Biochemist: The site on DNA polymerase III subunit chi mixes exposed aromatic and aliphatic side chains with charged and polar ones. How does a small helical binder cover the greasy parts without stranding polar groups away from water?

The target sequence is: MTTRVDFYQLSCDPVDVTVAKLARKVLQAGERLLVVSADEAQRSHLSKVLWEQGGAAFLANGMAGGAHETRQPILLSEGSAAPNDARMALIADGRWREEALGFDRVLLLFDATQRDAAAELWRRFAKDETIDNRINKQDENGAWREGA

The starting minibinder, of 76 residues, is: MKTEKEKIKEVVILLKAAIYSGYPGNPSKKIIEKIFKEVMKKIKKYKLEKFKKVLELVMEGKPEEAEKLLEKLISQ

The two are predicted to dock like this:
Amino acid sequence: MTTRVDFYQLSCDPVDVTVAKLARKVLQAGERLLVVSADEAQRSHLSKVLWEQGGAAFLANGMAGGAHETRQPILLSEGSAAPNDARMALIADGRWREEALGFDRVLLLFDATQRDAAAELWRRFAKDETIDNRINKQDENGAWREGA
Amino acid sequence: MKTEKEKIKEVVILLKAAIYSGYPGNPSKKIIEKIFKEVMKKIKKYKLEKFKKVLELVMEGKPEEAEKLLEKLISQ
């Protein structure tokens, strides 16, 4: 089985803006999402951003382990369990977790301080026939482009 | 320009926000009001009146019934 791993190199947009954009696309595709971060403050902030983004598109979400977790289209968690049946995971803290390879698709967000660690993962995944890795970077206008 | 399928997906996302807005840890009353206004606006704009009953069930305090109806409408 193949896992697709999309690397998102943060630059123009901060992590919360990027999470909101990606989560909207996931839900528009009819999929559910697990958003992963070990940082409780980041999970709380991302939850607020997802509920309040842009005034015109509100993305329902809740914390893993909370009431109604099986029903939320987006769950925020420190771990990789997806009780909402998400097949897609978004890693918001740049810390790779091997359990993420249990998903159909993983969105790995990382910033400049994590670039070397992301490059090591990229080279490792490039040698793995079970992983389809791709990289995305923002251009000068802030648009996300798939790179080579 | 948005297709009919894209319009339905947009309204469905907003209806789910309305349904789940009452769960613990959810947004402020001000944001909940914005969600309800936006979903009604899109239902009217896109002429998706069959989805209006979903929101009505949420407003009646019946979010589980609203969710069941929404899933039925999507499967059609």

Structural biologist: We can follow that change by change. All the structures and shifts in binding here are computed predictions, not measurements.

Biochemist: Take Ala17→Val, Pro27→Gln and Glu67→Leu. Ala17, in the binder's first helix, rests on target Phe58, loop residue Pro27 on target Trp51, and Glu67, in the fourth helix, forms a salt bridge with target Arg71.

Structural biologist: This design is predicted to bind far worse than the start, and no reliable complex emerges. Crowding by valine, added polarity beside the tryptophan or the missing ion pair could each contribute.

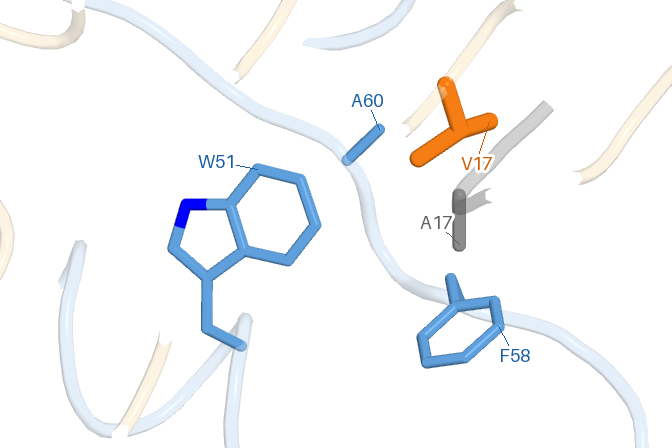
Binder Ala17→Val near target Trp51, Phe58 and Ala60, with the old side chain gray, the new one orange and target residues blue. Only one of the repeated predictions is pictured each time, with dashes for its possible hydrogen bonds; the text follows the consensus of the predictions, so the two can differ.

Biochemist: What about Lys16→Ile, Ala17→Glu and Tyr23→Ile? Lys16, in the first helix, grazes target Ala60, and Ala17 meets target Phe58. In the loop, Tyr23 lies against target His68 and hydrogen-bonds to target Arg71.

Structural biologist: They score far below the start, with no dependable binding geometry. Burying a carboxylate against phenylalanine is a plausible cost, though the three changes cannot be separated.

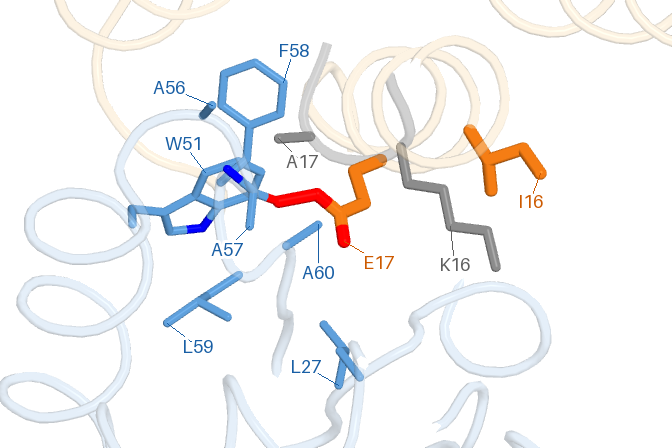
Binder Ala17→Glu and Lys16→Ile near target Leu27, Trp51, Phe58 and Ala60.

Biochemist: And Pro27→Met with Glu64→Asp? The proline sits on target Trp51, while Glu64, in the fourth helix, only brushes target Arg71.

Structural biologist: The pair is expected to hurt. Met27 still reaches the tryptophan, Asp64 has no stable partner, and binder Lys9 loses its hydrogen bond to the backbone of target Gln28. Perhaps proline's rigidity helps position the loop.

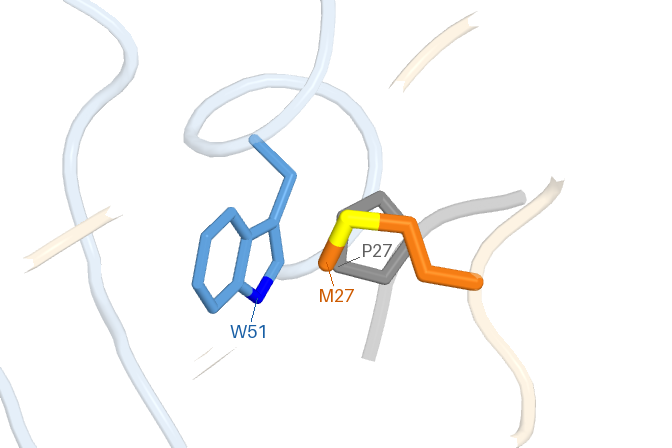
Binder Pro27→Met beside target Trp51.

Biochemist: Suppose Glu64→Asp comes with Pro27→Trp and Ile35→Phe. Ile35, in the second helix, shares target Trp51 with the proline and also touches target Phe58.

Structural biologist: The modelled interface deteriorates sharply, leaving no trustworthy placement. Two bulky rings may be more than this space accepts.

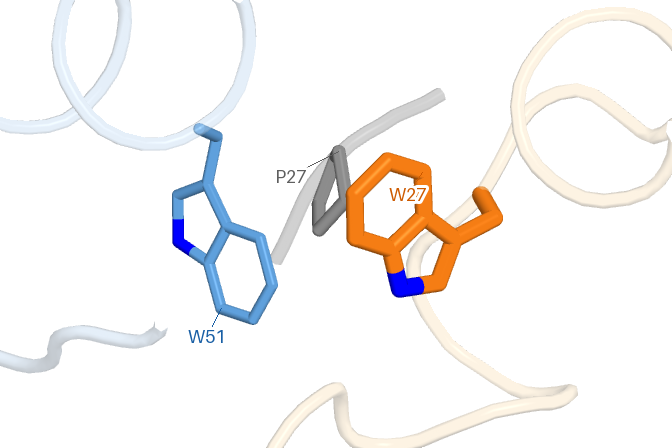
Binder Pro27→Trp beside target Trp51, with the variant laid onto the earlier design's pose.

Biochemist: What does Tyr23→Leu do alone, given the tyrosine's contacts with target His68 and Arg71?

Structural biologist: It scores level with the start and is not kept. Leucine still covers the histidine but cannot hydrogen-bond to the arginine, suggesting that this bond adds little.

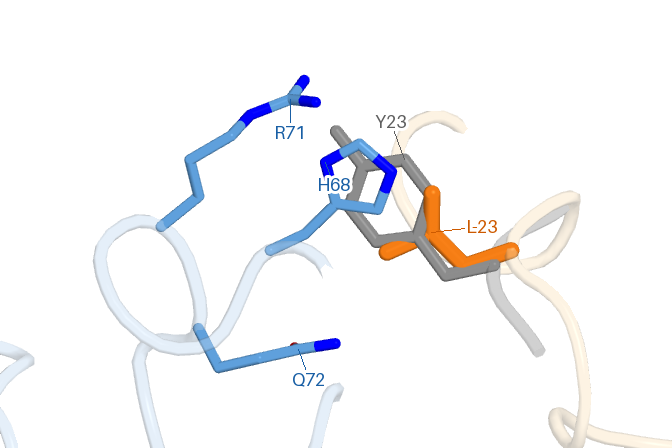
Binder Tyr23→Leu near target His68, Arg71 and Gln72.

Biochemist: How about Ile13→Asp and Asn26→Tyr? Ile13, in the first helix, nestles against target Leu27 and Gln28, and loop residue Asn26 against target Trp51.

Structural biologist: That design is predicted to bind worse. Neither new residue holds a contact. Binder Leu14 picks up target Ala56, but binder Ala17 leaves target Phe58, and binder Lys9 and Tyr20 lose hydrogen bonds to the target backbone. A short, charged aspartate probably suits the leucine surface poorly, though the tyrosine may share the blame.

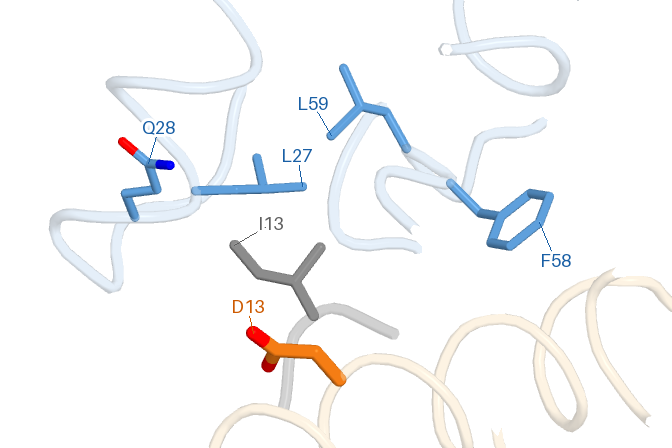
Binder Ile13→Asp near target Leu27, Gln28, Phe58 and Leu59.

Biochemist: Glu38→Lys reverses a charge in the second helix, where the glutamate lies against target Ala56 and Phe58. What follows?

Structural biologist: Predicted binding is essentially unchanged, so the start remains the best design so far. Lysine touches the same residues, presumably because the contact uses the hydrocarbon stem that both side chains have.

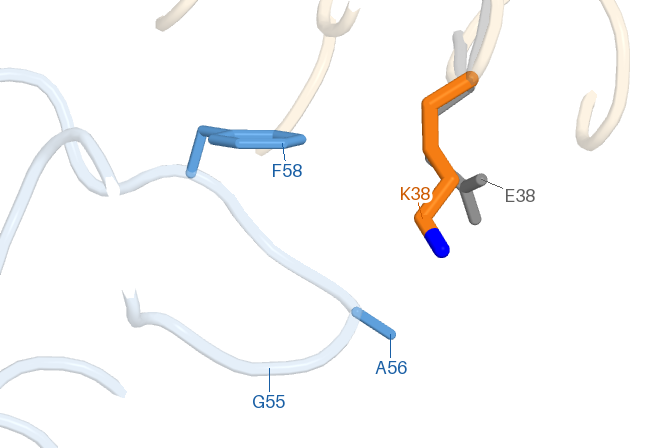
Binder Glu38→Lys near target Gly55, Ala56 and Phe58.

Biochemist: And Lys9→Ala with Asn26→Gln? Lys9, in the first helix, hydrogen-bonds to the backbone of target Gln28, and Asn26 leans on target Trp51.

Structural biologist: This is predicted to bind better and becomes the best design so far. Ala9 only skims target Gln28, while Gln26 both touches and hydrogen-bonds to the tryptophan. Binder Tyr20 also reaches that ring, and binder Glu67 settles against target Arg71, although binder Lys16 nears the like charge of target Arg32. Glutamine's extra reach may help, but neither change is tested alone.

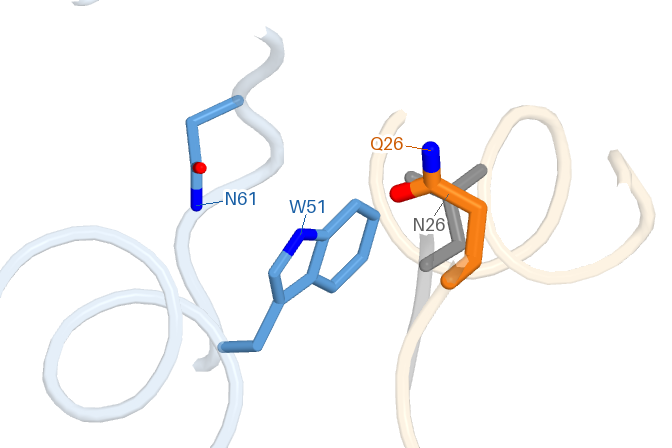
Binder Asn26→Gln near target Trp51 and Asn61.

Biochemist: On that background, what of Ile13→Leu and Ile35→Met? The first isoleucine contacts target Leu27 and Gln28, the second target Trp51 and Phe58.

Structural biologist: They score below the best design so far. Met35 keeps both aromatic partners, but Leu13 retains only the leucine. Binder Gln26 loses its hydrogen bond to the tryptophan, despite contacts gained elsewhere in the loop. Isoleucine's branched shape may matter as well as its greasiness.

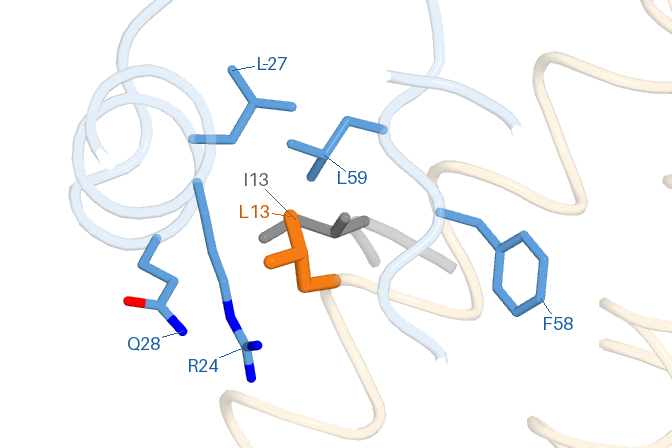
Binder Ile13→Leu near target Arg24, Leu27, Gln28 and Phe58.

Biochemist: What if Pro27→Phe alone replaces the proline lying on target Trp51?

Structural biologist: It is expected to hurt. Phe27 meets the tryptophan, as does binder Ser21, and binder Leu14 gains target Phe58, but binder Gln26 loses its hold on the tryptophan. As with methionine, touching the ring seems not to replace proline's shaping of the loop.

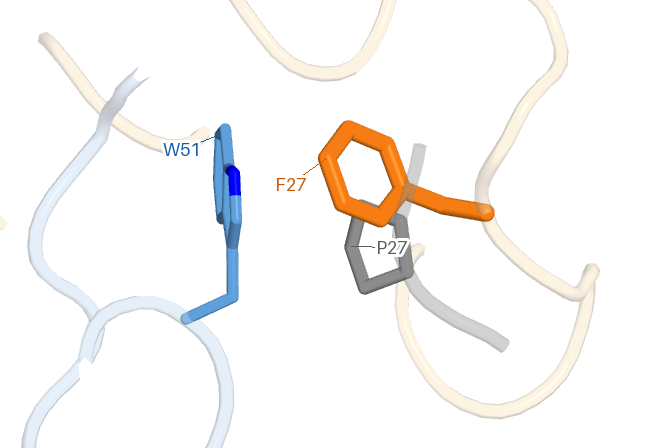
Binder Pro27→Phe beside target Trp51.

Biochemist: Consider Ile35→Ala and Glu71→Ala. Ile35 spans target Trp51 and Phe58, whereas binder Glu71, in the fourth helix, has no lasting target contact.

Structural biologist: The design is predicted to bind far worse, and its placement is unresolved. Stripping hydrophobic bulk from those two rings is the likelier cause, although an indirect effect of losing the glutamate remains possible.

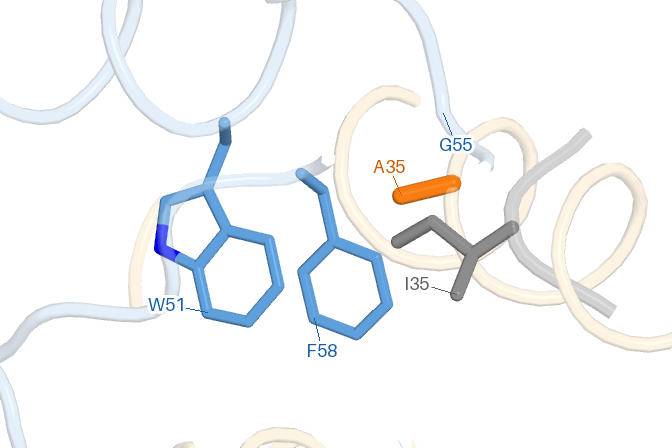
Binder Ile35→Ala near target Trp51, Gly55 and Phe58.

Biochemist: And Ile31→Glu, where the second helix presses against target Glu52 and Phe58?

Structural biologist: The modelled interface deteriorates. Glu31 merely grazes target Glu52, Gln53 and Phe58, and other contacts rearrange. The likely costs are lost hydrophobic packing and an acid placed beside another acid.

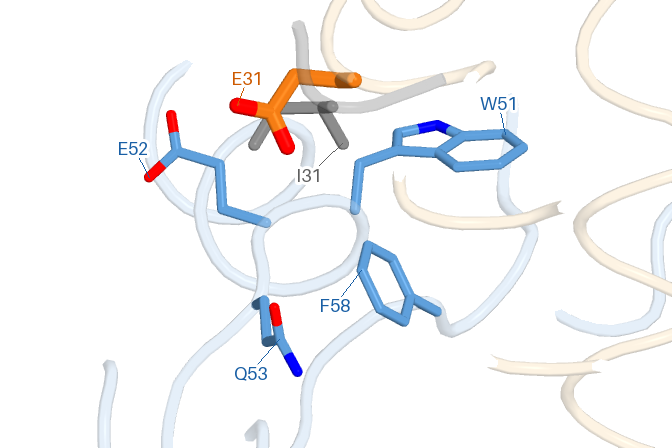
Binder Ile31→Glu near target Trp51, Glu52, Gln53 and Phe58.

Biochemist: How do Ile13→Tyr, Ser21→Asp and Glu71→Gln fare? Ile13 covers target Leu27 and Gln28, loop residue Ser21 lightly touches target Trp51, and Glu71 has no regular partner on the target.

Structural biologist: They score far below the best design so far, without a credible complex to inspect. An oversized ring at binder position 13 or a charge beside the tryptophan could be responsible.

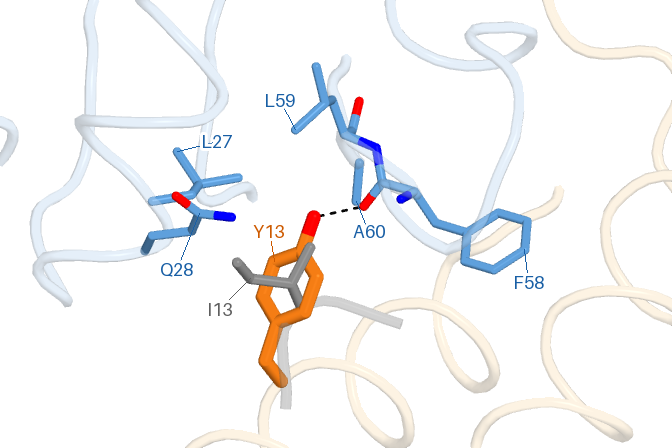
Binder Ile13→Tyr near target Leu27, Gln28, Phe58 and Ala60.

Biochemist: What about Ile13→Met, at that same patch, with Tyr20→Val? Tyr20, in the first helix, touches target Trp51, Ala60, Arg71 and Gln72, and hydrogen-bonds to the arginine's backbone.

Structural biologist: They are predicted to bind worse. Met13 keeps the isoleucine's partners, but Val20 reaches only target Trp51 and Ala60. Binder Tyr23 takes up the arginine, while binder Gln26 leaves the tryptophan. Losing tyrosine's length and hydroxyl probably matters, though methionine may contribute.

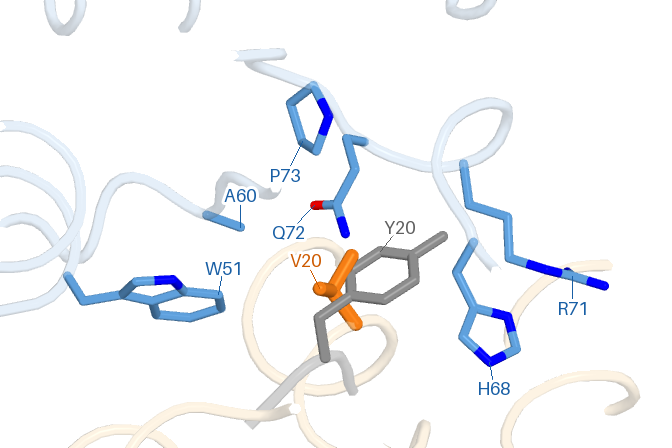
Binder Tyr20→Val near target Trp51, Ala60, Arg71 and Gln72.

Biochemist: Pro24→Asp alters a loop residue with no persistent target contact. What happens?

Structural biologist: It scores above the best design so far and is carried forward. Asp24 just brushes target Ala67. Binder Ser21 settles onto target Trp51, while binder Tyr20 leaves that ring and binder Gln26 loses its hydrogen bond to it, so that bond looks dispensable. Binder Lys16 also moves clear of target Arg32, but it does so in poorer designs too. The contacts do not really explain the gain.

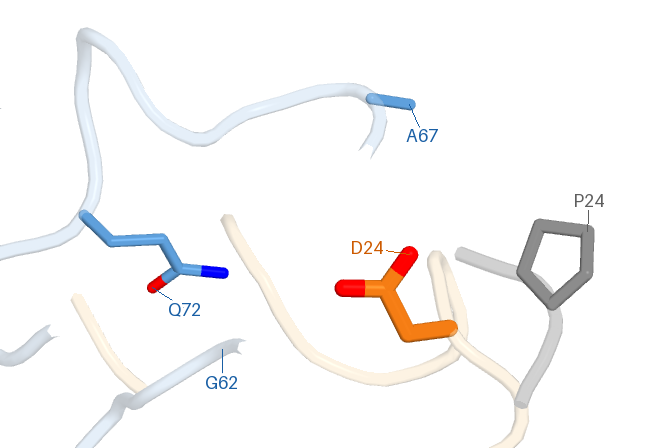
Binder Pro24→Asp near target Gly62, Ala67 and Gln72.

Biochemist: And Glu10→Asp, Lys16→Met and Tyr23→Leu? Glu10, in the first helix, has no consistent target partner, Lys16 grazes target Ala60, and Tyr23 rests on target His68.

Structural biologist: Together they are expected to help, and all are kept. Asp10 forms a salt bridge with target Arg24 and a hydrogen bond with target Gln28. Met16 lies against target Leu27 and Pro73, and Leu23 keeps the histidine. Binder Asp24 and Gln26 gain hydrogen bonds to target Gln72 and Ser47, respectively. Since Tyr23→Leu alone is neutral in the starting design, the new ion pair and hydrophobic cover are plausible sources, but neither is isolated.

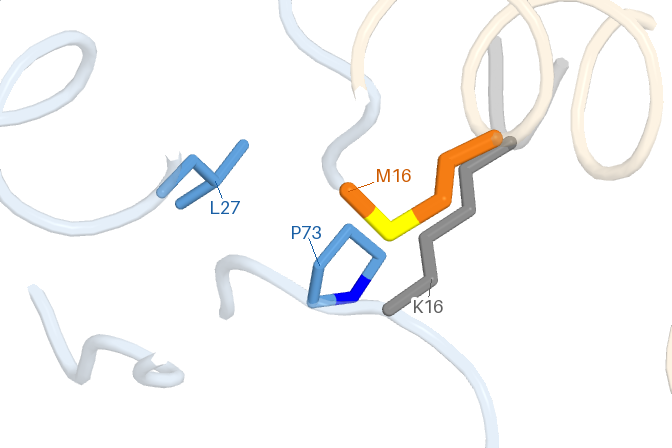
Binder Lys16→Met near target Leu27 and Pro73.

Biochemist: Which design comes out best overall?

Structural biologist: That one, carrying Lys9→Ala, Glu10→Asp, Lys16→Met, Tyr23→Leu, Pro24→Asp and Asn26→Gln. It is predicted to bind far better than the start, with a confidently modelled interface.

Its sequence is: MKTEKEKIADVVILLMAAIYSGLDGQPSKKIIEKIFKEVMKKIKKYKLEKFKKVLELVMEGKPEEAEKLLEKLISQ

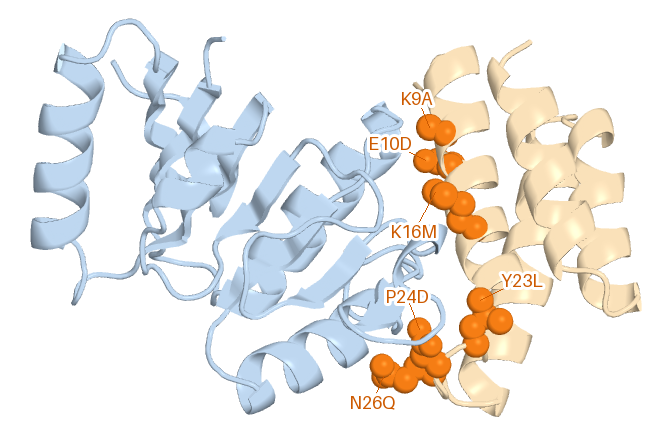
The whole final complex, with the target pale blue, the binder pale orange and side chains that differ from the start as orange spheres.

Biochemist: So what does this target want from a binder?

Structural biologist: The predictions favor closely fitted hydrophobic cover. Binder Ala17, Pro27, Ile31 and Ile35 surround target Trp51 and Phe58, while binder Ile13 and Met16 cover target Leu27. Binder Tyr20 supplies a long aromatic side chain that hydrogen-bonds to the backbone of target Arg71.

Around that core, they favor polar partners: binder Asp10 for target Arg24 and Gln28, binder Asp24 for target Gln72, and binder Gln26 for target Ser47. Binder position 23 accepts tyrosine or leucine, and position 38 either charge.

The clearest things to avoid, because single changes show them, are phenylalanine in place of binder Pro27 and an acid in place of binder Ile31. Designs that replace binder Ile13, Ala17, Tyr20 or Ile35 also all score lower, though always with other changes alongside. The predictions favor keeping that core and adding contacts around its edge.